User: The target is adenosylcobinamide kinase, from Oscillospiraceae, and what catches my eye is a proline in an exposed-looking P-A-P-G stretch: rigid, nonpolar, and next to a glycine. I want to know what a nanobody should put against that region.
Target sequence: MDLIIGGAFQGKLAYALETYGLTESDVCDLAVCDPAPGYRCYRHLEALSRREPDAGRYLPLFENAVVIARQVNGGIVPMDGEERAWREHYGLLLQKFARNAAHVTRIFCGLSEVLK
Starting nanobody: QVQLQESGGGLVQAGGSLRLSCTVSGRLASNAILGWFRQAAGKGREFVAAMLWSAGITYHTDSVKGRFTISKDSAKNTMYLQMNSLKPEDTAVYYCAHVDGFNGKDWKQGFDNWGQGTQVTVSS

Predicted complex (target, then binder):
């Protein structure tokens, strides 16, 4: 599994498509569909995390794929307790995915930084 | 090697129910997919349902959605296919199948380990 992280609108999908030689038909968008086998890339891991209490159980599905995830920091903007709790849980999920990834790349303003 | 044994087939009247079992001997990988396929006389083998074993995530073909339910008993290492509201068109040999992690959109065609099959016959 390879993991691509970064903020919203940082160019994560474009980087993945170019780097792995993918088309949009190779991508499963977890925000709009249930996870299925056979995709080379899965995007919006944060959307799966919002609807699946144990999204970590999906790791076997992603074993040979590229996973695109939004990096979300707690922060400056006030948020309710449910949103803060979700962000904390999602942060732990990202740590689990990063530990299981062979490569981790962060995208910022369209530029890539190899973390692992 | 993982071995698969189907049971629970038989003759049933239209509108009836059957539950098929697939007993797995051997250890399944964490990314294992188990599936049910069927083959009617003179037809090719067709996908019915599948499960990502560790996560319990299920997939069904449209023609059986709402009538058939795939499930498992992890303690017994057994997968089930509950078939309700059976029709004569469901008459076929039903196969249990297995693959350890498949890459590609054609994953339903990547199963490489098969049981012997169990006959289901639905009379009108």
């Amino acid at each position: 599994m390879d993991l691509i992280i970064g903020g919203a609108f940082q160019g994560k999908l474009a980087y993945a498509l170019e780097t792995y030689g993918l088309t949009e038909s190779d991508v499963c968008d977890l925000a709009v569909c249930d996870p299925a086998p056979g995709y080379r890339c899965y995007r919006h891991l944060e959307a799966l995390s919002r609807r699946e209490p144990d999204a970590g159980r999906y790791l076997p599905l992603f074993e040979n794929a590229v996973v695109i995830a939004r990096q979300v920091n707690g922060g400056i903007v006030p948020m309710d307790g449910e949103e803060r709790a979700w962000r904390e849980h999602y942060g732990l999920l990202l740590q689990k995915f990063a530990r299981n990834a062979a490569h981790v790349t962060r995208i910022f303003c369209g530029l890539s930084e190899v973390l692992k | 090697q993982v071995q698969l044994q189907e049971s629970g087939g038989g003759l049933v009247q239209a509108g009836g129910s059957l539950r098929l079992s697939c007993t797995v001997s051997g250890r399944l990988a964490s990314n294992a997919i188990l599936g049910w396929f069927r083959q009617a006389a003179g037809k090719g083998r067709e996908f019915v349902a599948a499960m990502l074993w560790s996560a319990g995530i299920t997939y069904h073909t449209d023609s059986v959605k709402g009538r058939f339910t795939i499930s498992k008993d992890s303690a017994k290492n057994t997968m089930y296919l509950q078939m309700n509201s059976l029709k004569p068109e469901d008459t076929a040999v039903y196969y249990c199948a297995h693959v350890d992690g498949f890459n590609g959109k054609d994953w339903k065609q990547g199963f490489d380990n098969w049981g012997q099959g169990t006959q289901v016959t639905v009379s009108s």
Numbering runs straight along each chain. That proline is the target's P37. How should I read the results?

Model: As predictions throughout: the structures, and every effect on binding, come from a structure prediction model's scoring of the interface, not from an experiment. Whether any of these designs really binds is unknown. The starting nanobody has no pose the model trusts. Each mutant is compared with the parent, meaning the best design so far.

User: Begin with Y59G, in the binder's CDR2. What happens when the aromatic ring is removed?

Model: The calculation disfavors it, so the starting design remains the parent. Neither Y59 nor G59 has a trustworthy placement on the target, so the contacts cannot explain the drop.

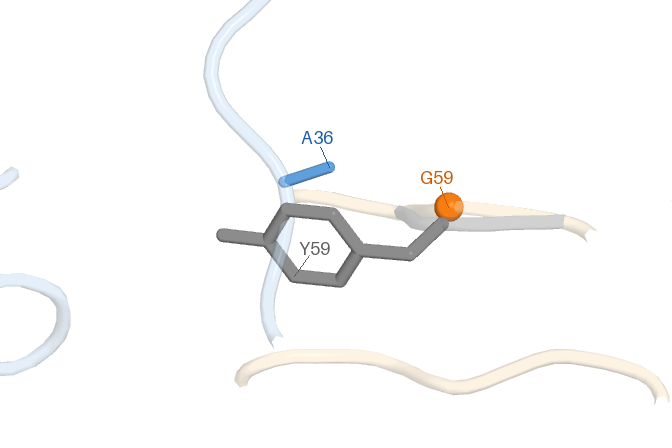
Y59G near the target's A36, with the old side chain gray, the new one orange and target residues blue; the old binder is laid onto the new pose. In every panel, a dashed line is a polar contact in that particular model; the description keeps to bonds found in a majority of the models.

User: Now S30D+Y59W: an acid in CDR1 and a larger aromatic in CDR2.

Model: Predicted binding is far stronger, and both edits enter the parent. W59 now has a side-chain H-bond to the backbone of the target's P35 and packs on P37 and L61, while D30 only grazes P60. Tryptophan's broad aromatic surface plausibly suits this nonpolar patch, but the edits came together, so neither can claim the gain.

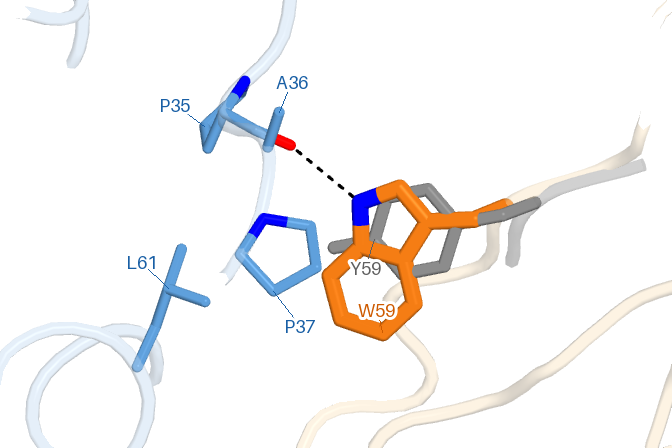
Y59W beside the target's P35, A36, P37 and L61.

User: What about F102G, which strips the side chain from a CDR3 position?

Model: There is essentially no change in the computed ranking, and the parent keeps F102. The phenylalanine packs on the target's P37 and L61; G102 makes only slight contact with P37 and G38. Other binder residues may compensate: I33 packs on P37, L52 on L61, and G104 forms a backbone-to-backbone H-bond with P37, although K105 loses one with G38.

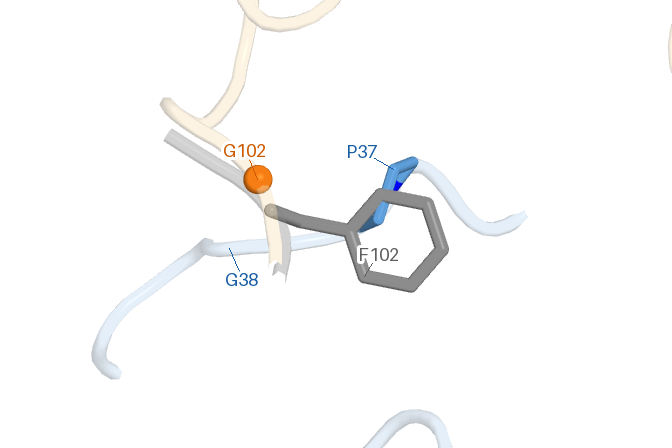
F102G near the target's P37 and G38, with the old binder laid onto the new pose.

User: And F102V, which keeps that position nonpolar but makes it smaller?

Model: This mutant is favored by the calculation and becomes the parent. V102 still packs on the target's P37 but gives up the contact F102 had with L61. A compact nonpolar side chain seems to be enough here, though the contact list alone would not have forecast a gain.

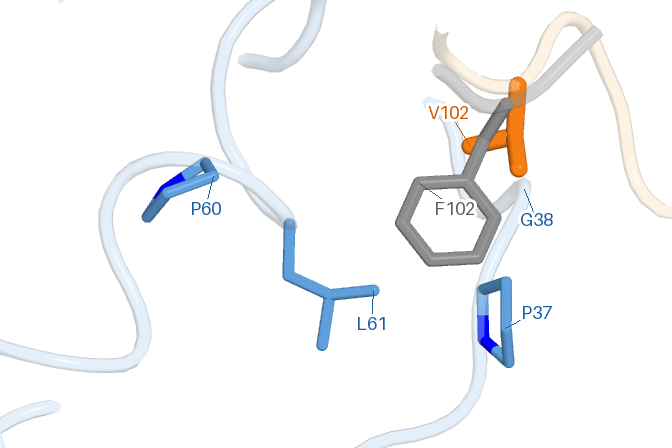
F102V near the target's P37, G38, P60 and L61.

User: Next is N31G+L52V, with one edit in CDR1 and one in CDR2.

Model: Predicted binding is much weaker, so the parent stands. In the parent, N31 packs on and H-bonds to the target's E63, and L52 packs on P60. In the mutant, neither replacement has a confident placement. Losing a polar partner for the acid and some nonpolar bulk could both matter, but the pair cannot be untangled.

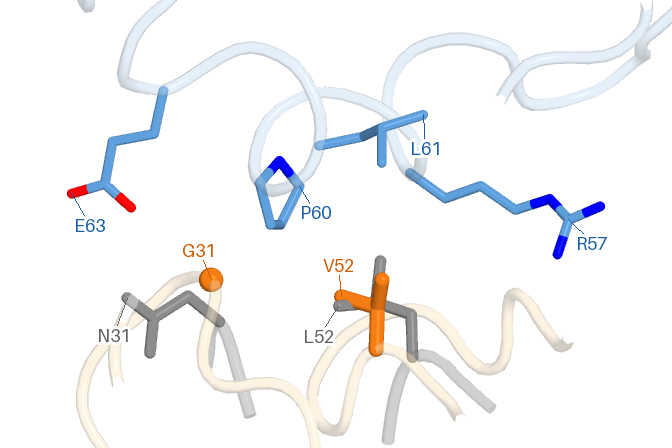
N31G and L52V near the target's R57, P60, L61 and E63.

User: D100N, in CDR3, removes a negative charge at nearly constant size. Does that register?

Model: Hardly: the mutant ranks level with the parent, which is kept. Neither D100 nor N100 holds a steady contact with the target, so the charge probably matters little at this spot.

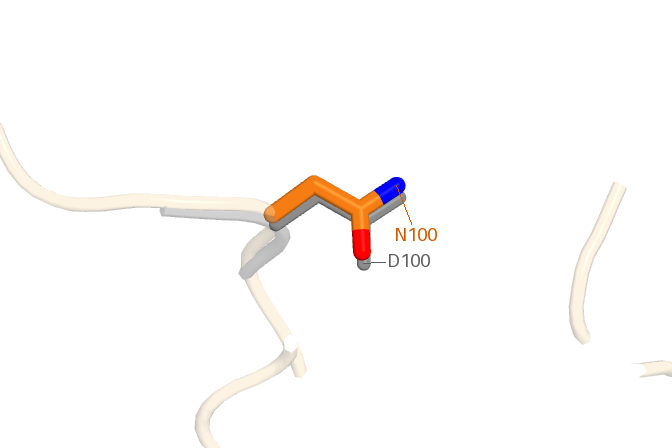
D100N, with no target residue close enough to be drawn.

User: D112S, later in CDR3, also removes a charge.

Model: Again the prediction is about even, and the parent is unchanged. Both D112 and S112 lack steady target contacts, which fits an edit away from the working interface.

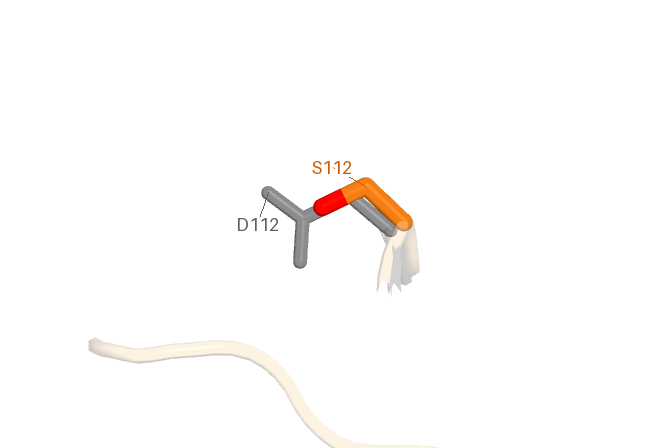
D112S, with no target residue close enough to be drawn.

User: How does W59V+G101H fare, trimming CDR2 while adding a ring to CDR3?

Model: The calculation strongly disfavors it, and the parent holds. W59's H-bond to the target's P35 backbone and its packing on P37 and L61 give way to V59's slight touches on A36 and P37. H101 adds little, grazing E63 and N64 where G101 grazed E63. The pose also shifts: L52 picks up L61 and W107 picks up G38, while A55 loses R57 and K105 loses Y39. Valine's smaller, nonaromatic surface is a likely part of the problem, but G101H is not tested separately.

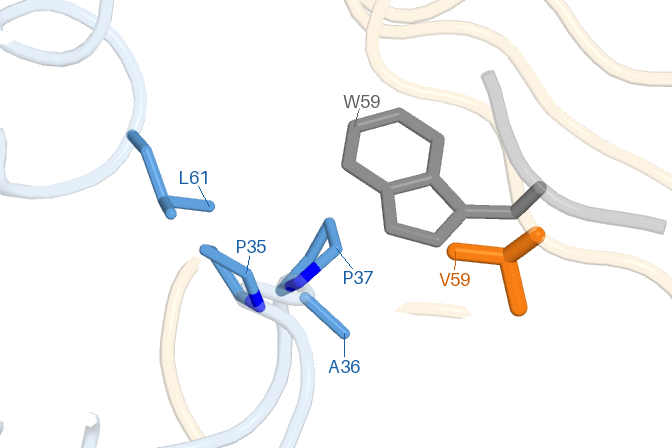
W59V near the target's P35, A36, P37 and L61.

User: Then V102L+N103G, neighbors in CDR3.

Model: Predicted binding is weaker, and neither edit is kept. L102 packs on the target's L61 as well as P37, yet G103 loses N103's slight contact with N64. Elsewhere, W59 gains packing on A36, while K105 loses its H-bond to the S25 backbone and its packing on Y39. The added nonpolar contact does not rescue the pair, and this mutant cannot say which edit costs more.

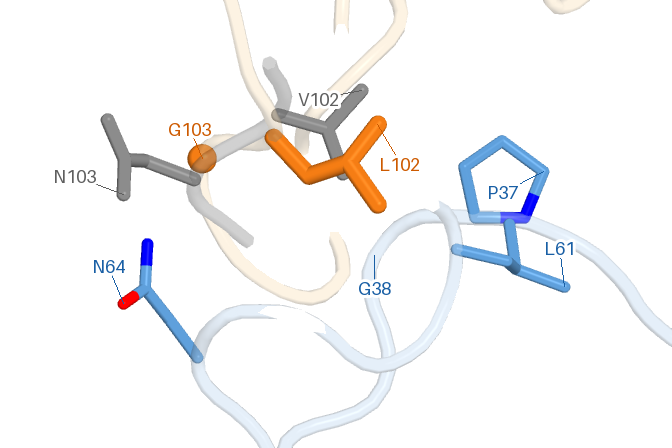
V102L and N103G near the target's P37, G38, L61 and N64.

User: What does V102L do alone?

Model: It is disfavored too, so V102 stays in the parent. This shows that leucine carries a predicted cost without N103G. L102 still packs on the target's P37, and the changes at W59 and K105 match those in the double mutant. Leucine's extra size may be awkward here, but the contacts do not settle it.

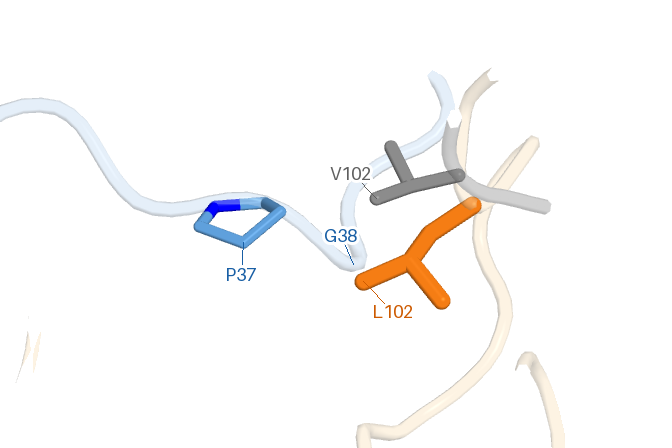
V102L near the target's P37 and G38.

User: N103P replaces a polar CDR3 residue with proline. Any effect?

Model: Predicted binding weakens, and the parent keeps N103. The asparagine's slight contact with the target's N64 disappears. Losing a polar side chain beside a polar residue may contribute, but so small a contact is at best a partial explanation.

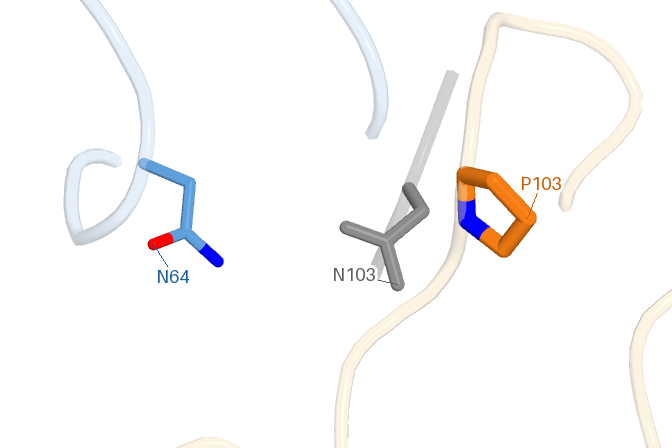
N103P near the target's N64.

User: V99R puts a long, positively charged side chain into CDR3.

Model: The calculation favors this mutant, which becomes the parent. R99 makes no steady target contact, and neither did V99, so any benefit looks indirect. Around it, W59 packs on the target's A36 and V102 gains a backbone H-bond to N64. K105 exchanges its H-bond to the S25 backbone for another to S25 and loses its packing on Y39. Why the total improves is unclear.

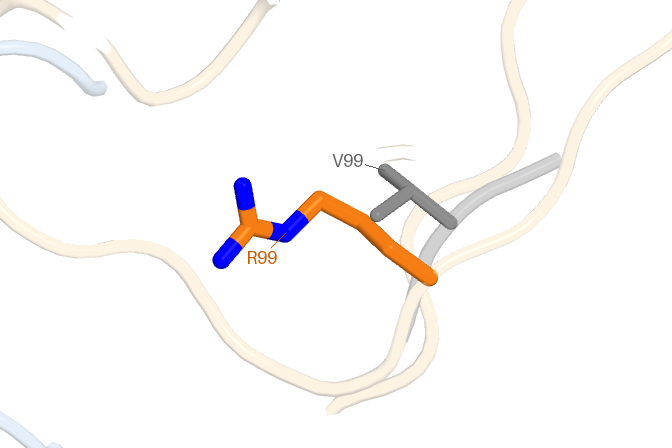
V99R, with no target residue close enough to be drawn.

User: I57S, in CDR2, swaps a branched nonpolar residue for a small polar one.

Model: Predicted binding falls sharply, so I57 remains. In the parent, the binder's I57 packs on the target's R57 and Y58; S57 has no confident placement. The likely loss is nonpolar bulk against those two side chains.

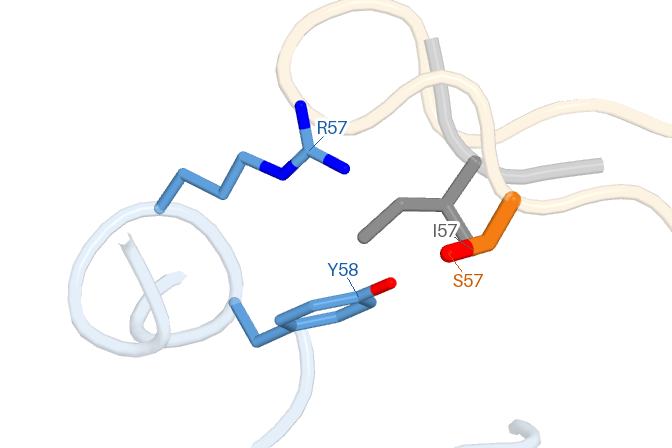
I57S near the target's R57 and Y58.

User: Consider W59Y+V102F, an aromatic exchange in CDR2 with a larger ring in CDR3.

Model: This is strongly disfavored, and the parent is retained. Y59 still packs on the target's A36 and P37 but loses W59's H-bond to the P35 backbone and its packing on L61. F102 packs on P37 and L61 but lacks V102's backbone H-bond to N64. L52 gains L61, and K105 loses its H-bond to S25. The smaller aromatic at 59 may hurt, but the pair leaves the blame shared.

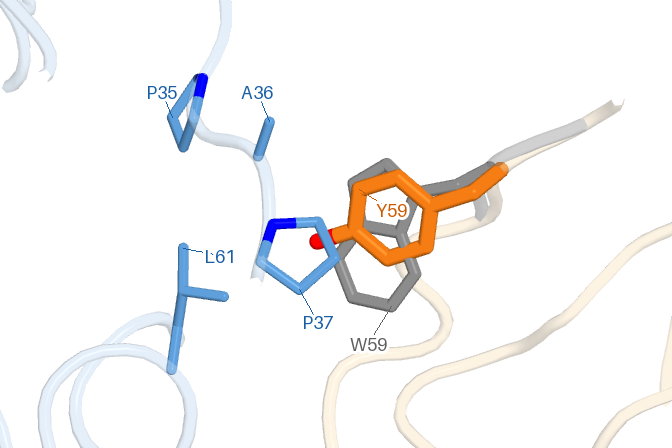
W59Y, from the paired mutant, near the target's P35, A36, P37 and L61.

User: And W59Y by itself?

Model: The predicted loss is large here as well, so W59 stays, and the tyrosine is costly without V102F. Y59 keeps the H-bond to the target's P35 backbone and the packing on A36 and P37, but not the packing on L61. L52 reaches L61 instead, and K105 regains Y39 and H-bonds to the backbone of S25 rather than making its other H-bond there. V102 loses its backbone H-bond to N64. Tryptophan's larger aromatic surface is the probable advantage.

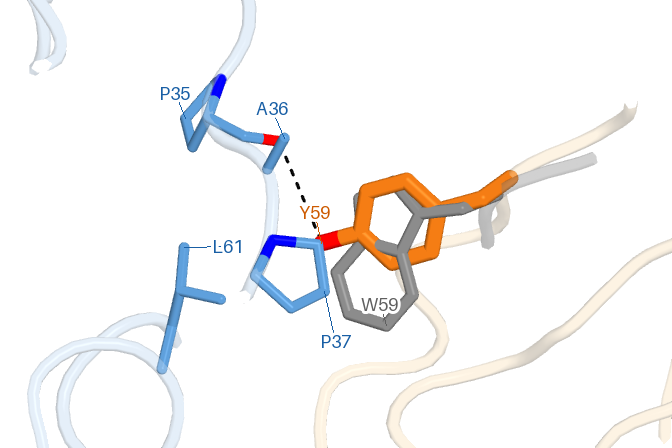
W59Y alone, near the target's P35, A36, P37 and L61.

User: I33F enlarges a nonpolar CDR1 residue and makes it aromatic.

Model: Predicted binding is stronger, and F33 joins the parent. I33 had no steady target contact, whereas F33 packs on the target's L61. The larger nonpolar ring plausibly supplies that missing contact.

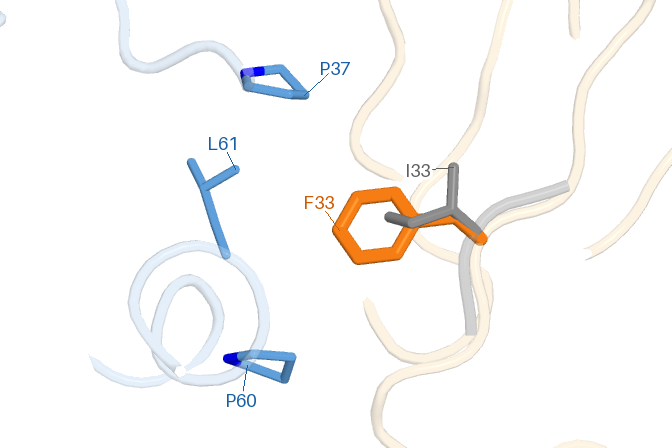
I33F near the target's P37, P60 and L61.

User: N31L, also in CDR1, trades a polar side chain for a nonpolar one of similar size.

Model: The calculation disfavors it heavily, and the parent keeps N31. The asparagine's H-bond to the target's E63 and its packing there vanish; L31 packs on P60 instead. F33 moves from L61 to P37, W59 loses A36, and V102 loses its backbone H-bond to N64, although K105 gains contacts with Y39 and the S25 backbone. Leucine's side chain cannot H-bond with the acid, which is probably central.

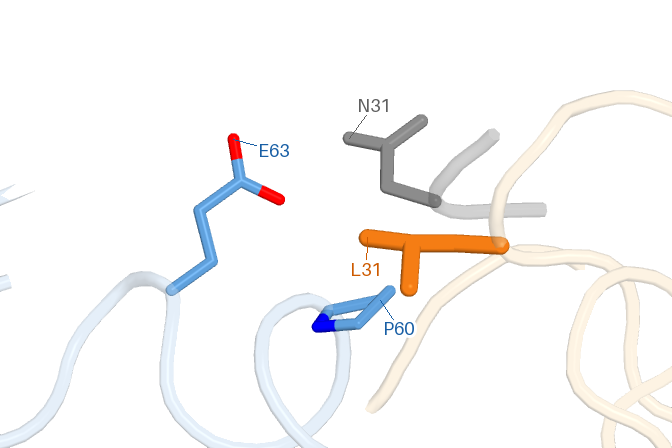
N31L near the target's P60 and E63.

User: With I57Q, CDR2 gets a longer, polar side chain.

Model: Predicted binding is far weaker, so the parent is unchanged. Q57 H-bonds to the target's Y58 and packs on it, but loses the isoleucine's packing on R57, while W59 loses L61. The new H-bond apparently does not repay the lost nonpolar contact.

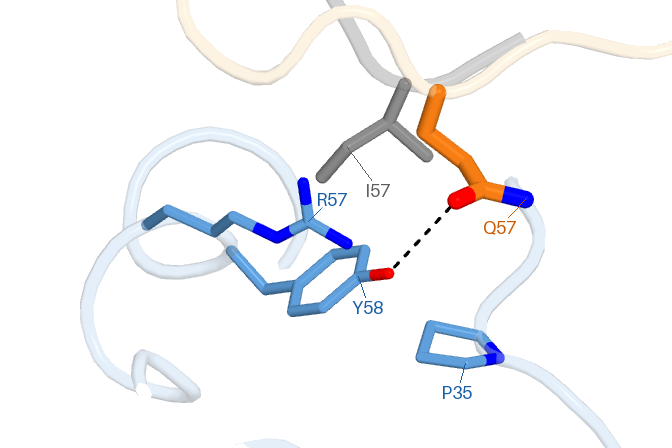
I57Q near the target's P35, R57 and Y58.

User: I57T keeps the branching but adds a hydroxyl.

Model: It too drops far below the parent in the calculation, and I57 is kept. T57 only skims the target's Y58, without the isoleucine's packing on Y58 and R57, and W59 again loses L61. Less nonpolar surface is the likely reason.

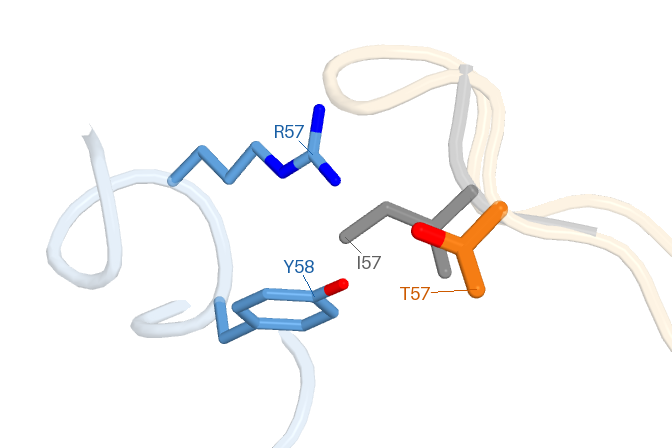
I57T near the target's R57 and Y58.

User: So which design leads, and which edits does it carry?

Model: The I33F mutant remains the best, carrying S30D, I33F, Y59W, V99R and F102V. It is predicted to bind far more strongly than the starting design, with a confident modelled interface.
Best design: QVQLQESGGGLVQAGGSLRLSCTVSGRLADNAFLGWFRQAAGKGREFVAAMLWSAGITWHTDSVKGRFTISKDSAKNTMYLQMNSLKPEDTAVYYCAHRDGVNGKDWKQGFDNWGQGTQVTVSS

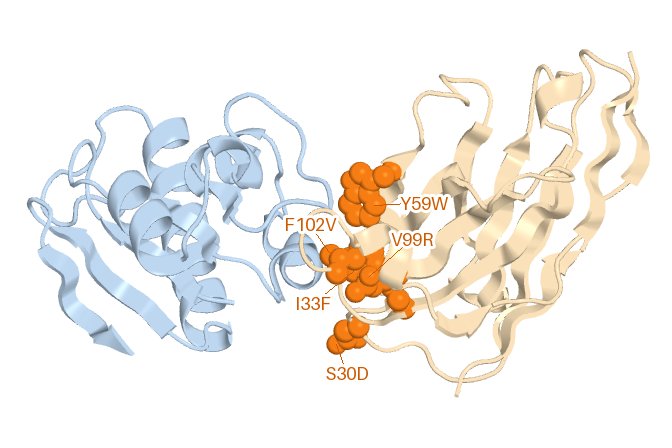
The whole complex, target pale blue and binder pale orange, with side chains that differ from the start shown as orange spheres.

User: What does this target want from a binder?

Model: The predictions favor a broad aromatic at 59: tryptophan covers the target's A36, P37 and L61 and H-bonds to the P35 backbone, while tyrosine alone costs a lot. At 57 they favor isoleucine against R57 and Y58; serine, threonine and glutamine all fare much worse. At 31, asparagine suits the acidic E63, and leucine is a poor substitute. Phenylalanine at 33 adds useful packing on L61.

At 102, compact valine against P37 is preferred to leucine, phenylalanine or glycine. L52 packs on P60, but its importance is untested alone, as is the value of S30D. Arginine at 99 helps for reasons the contacts leave open, and proline at 103 is best avoided. Charge at 100 and 112 seems to matter little. Overall, the predictions favor nonpolar, partly aromatic cover for the proline loop and L61, plus a polar partner for E63; avoid trimming that cover or making position 57 polar.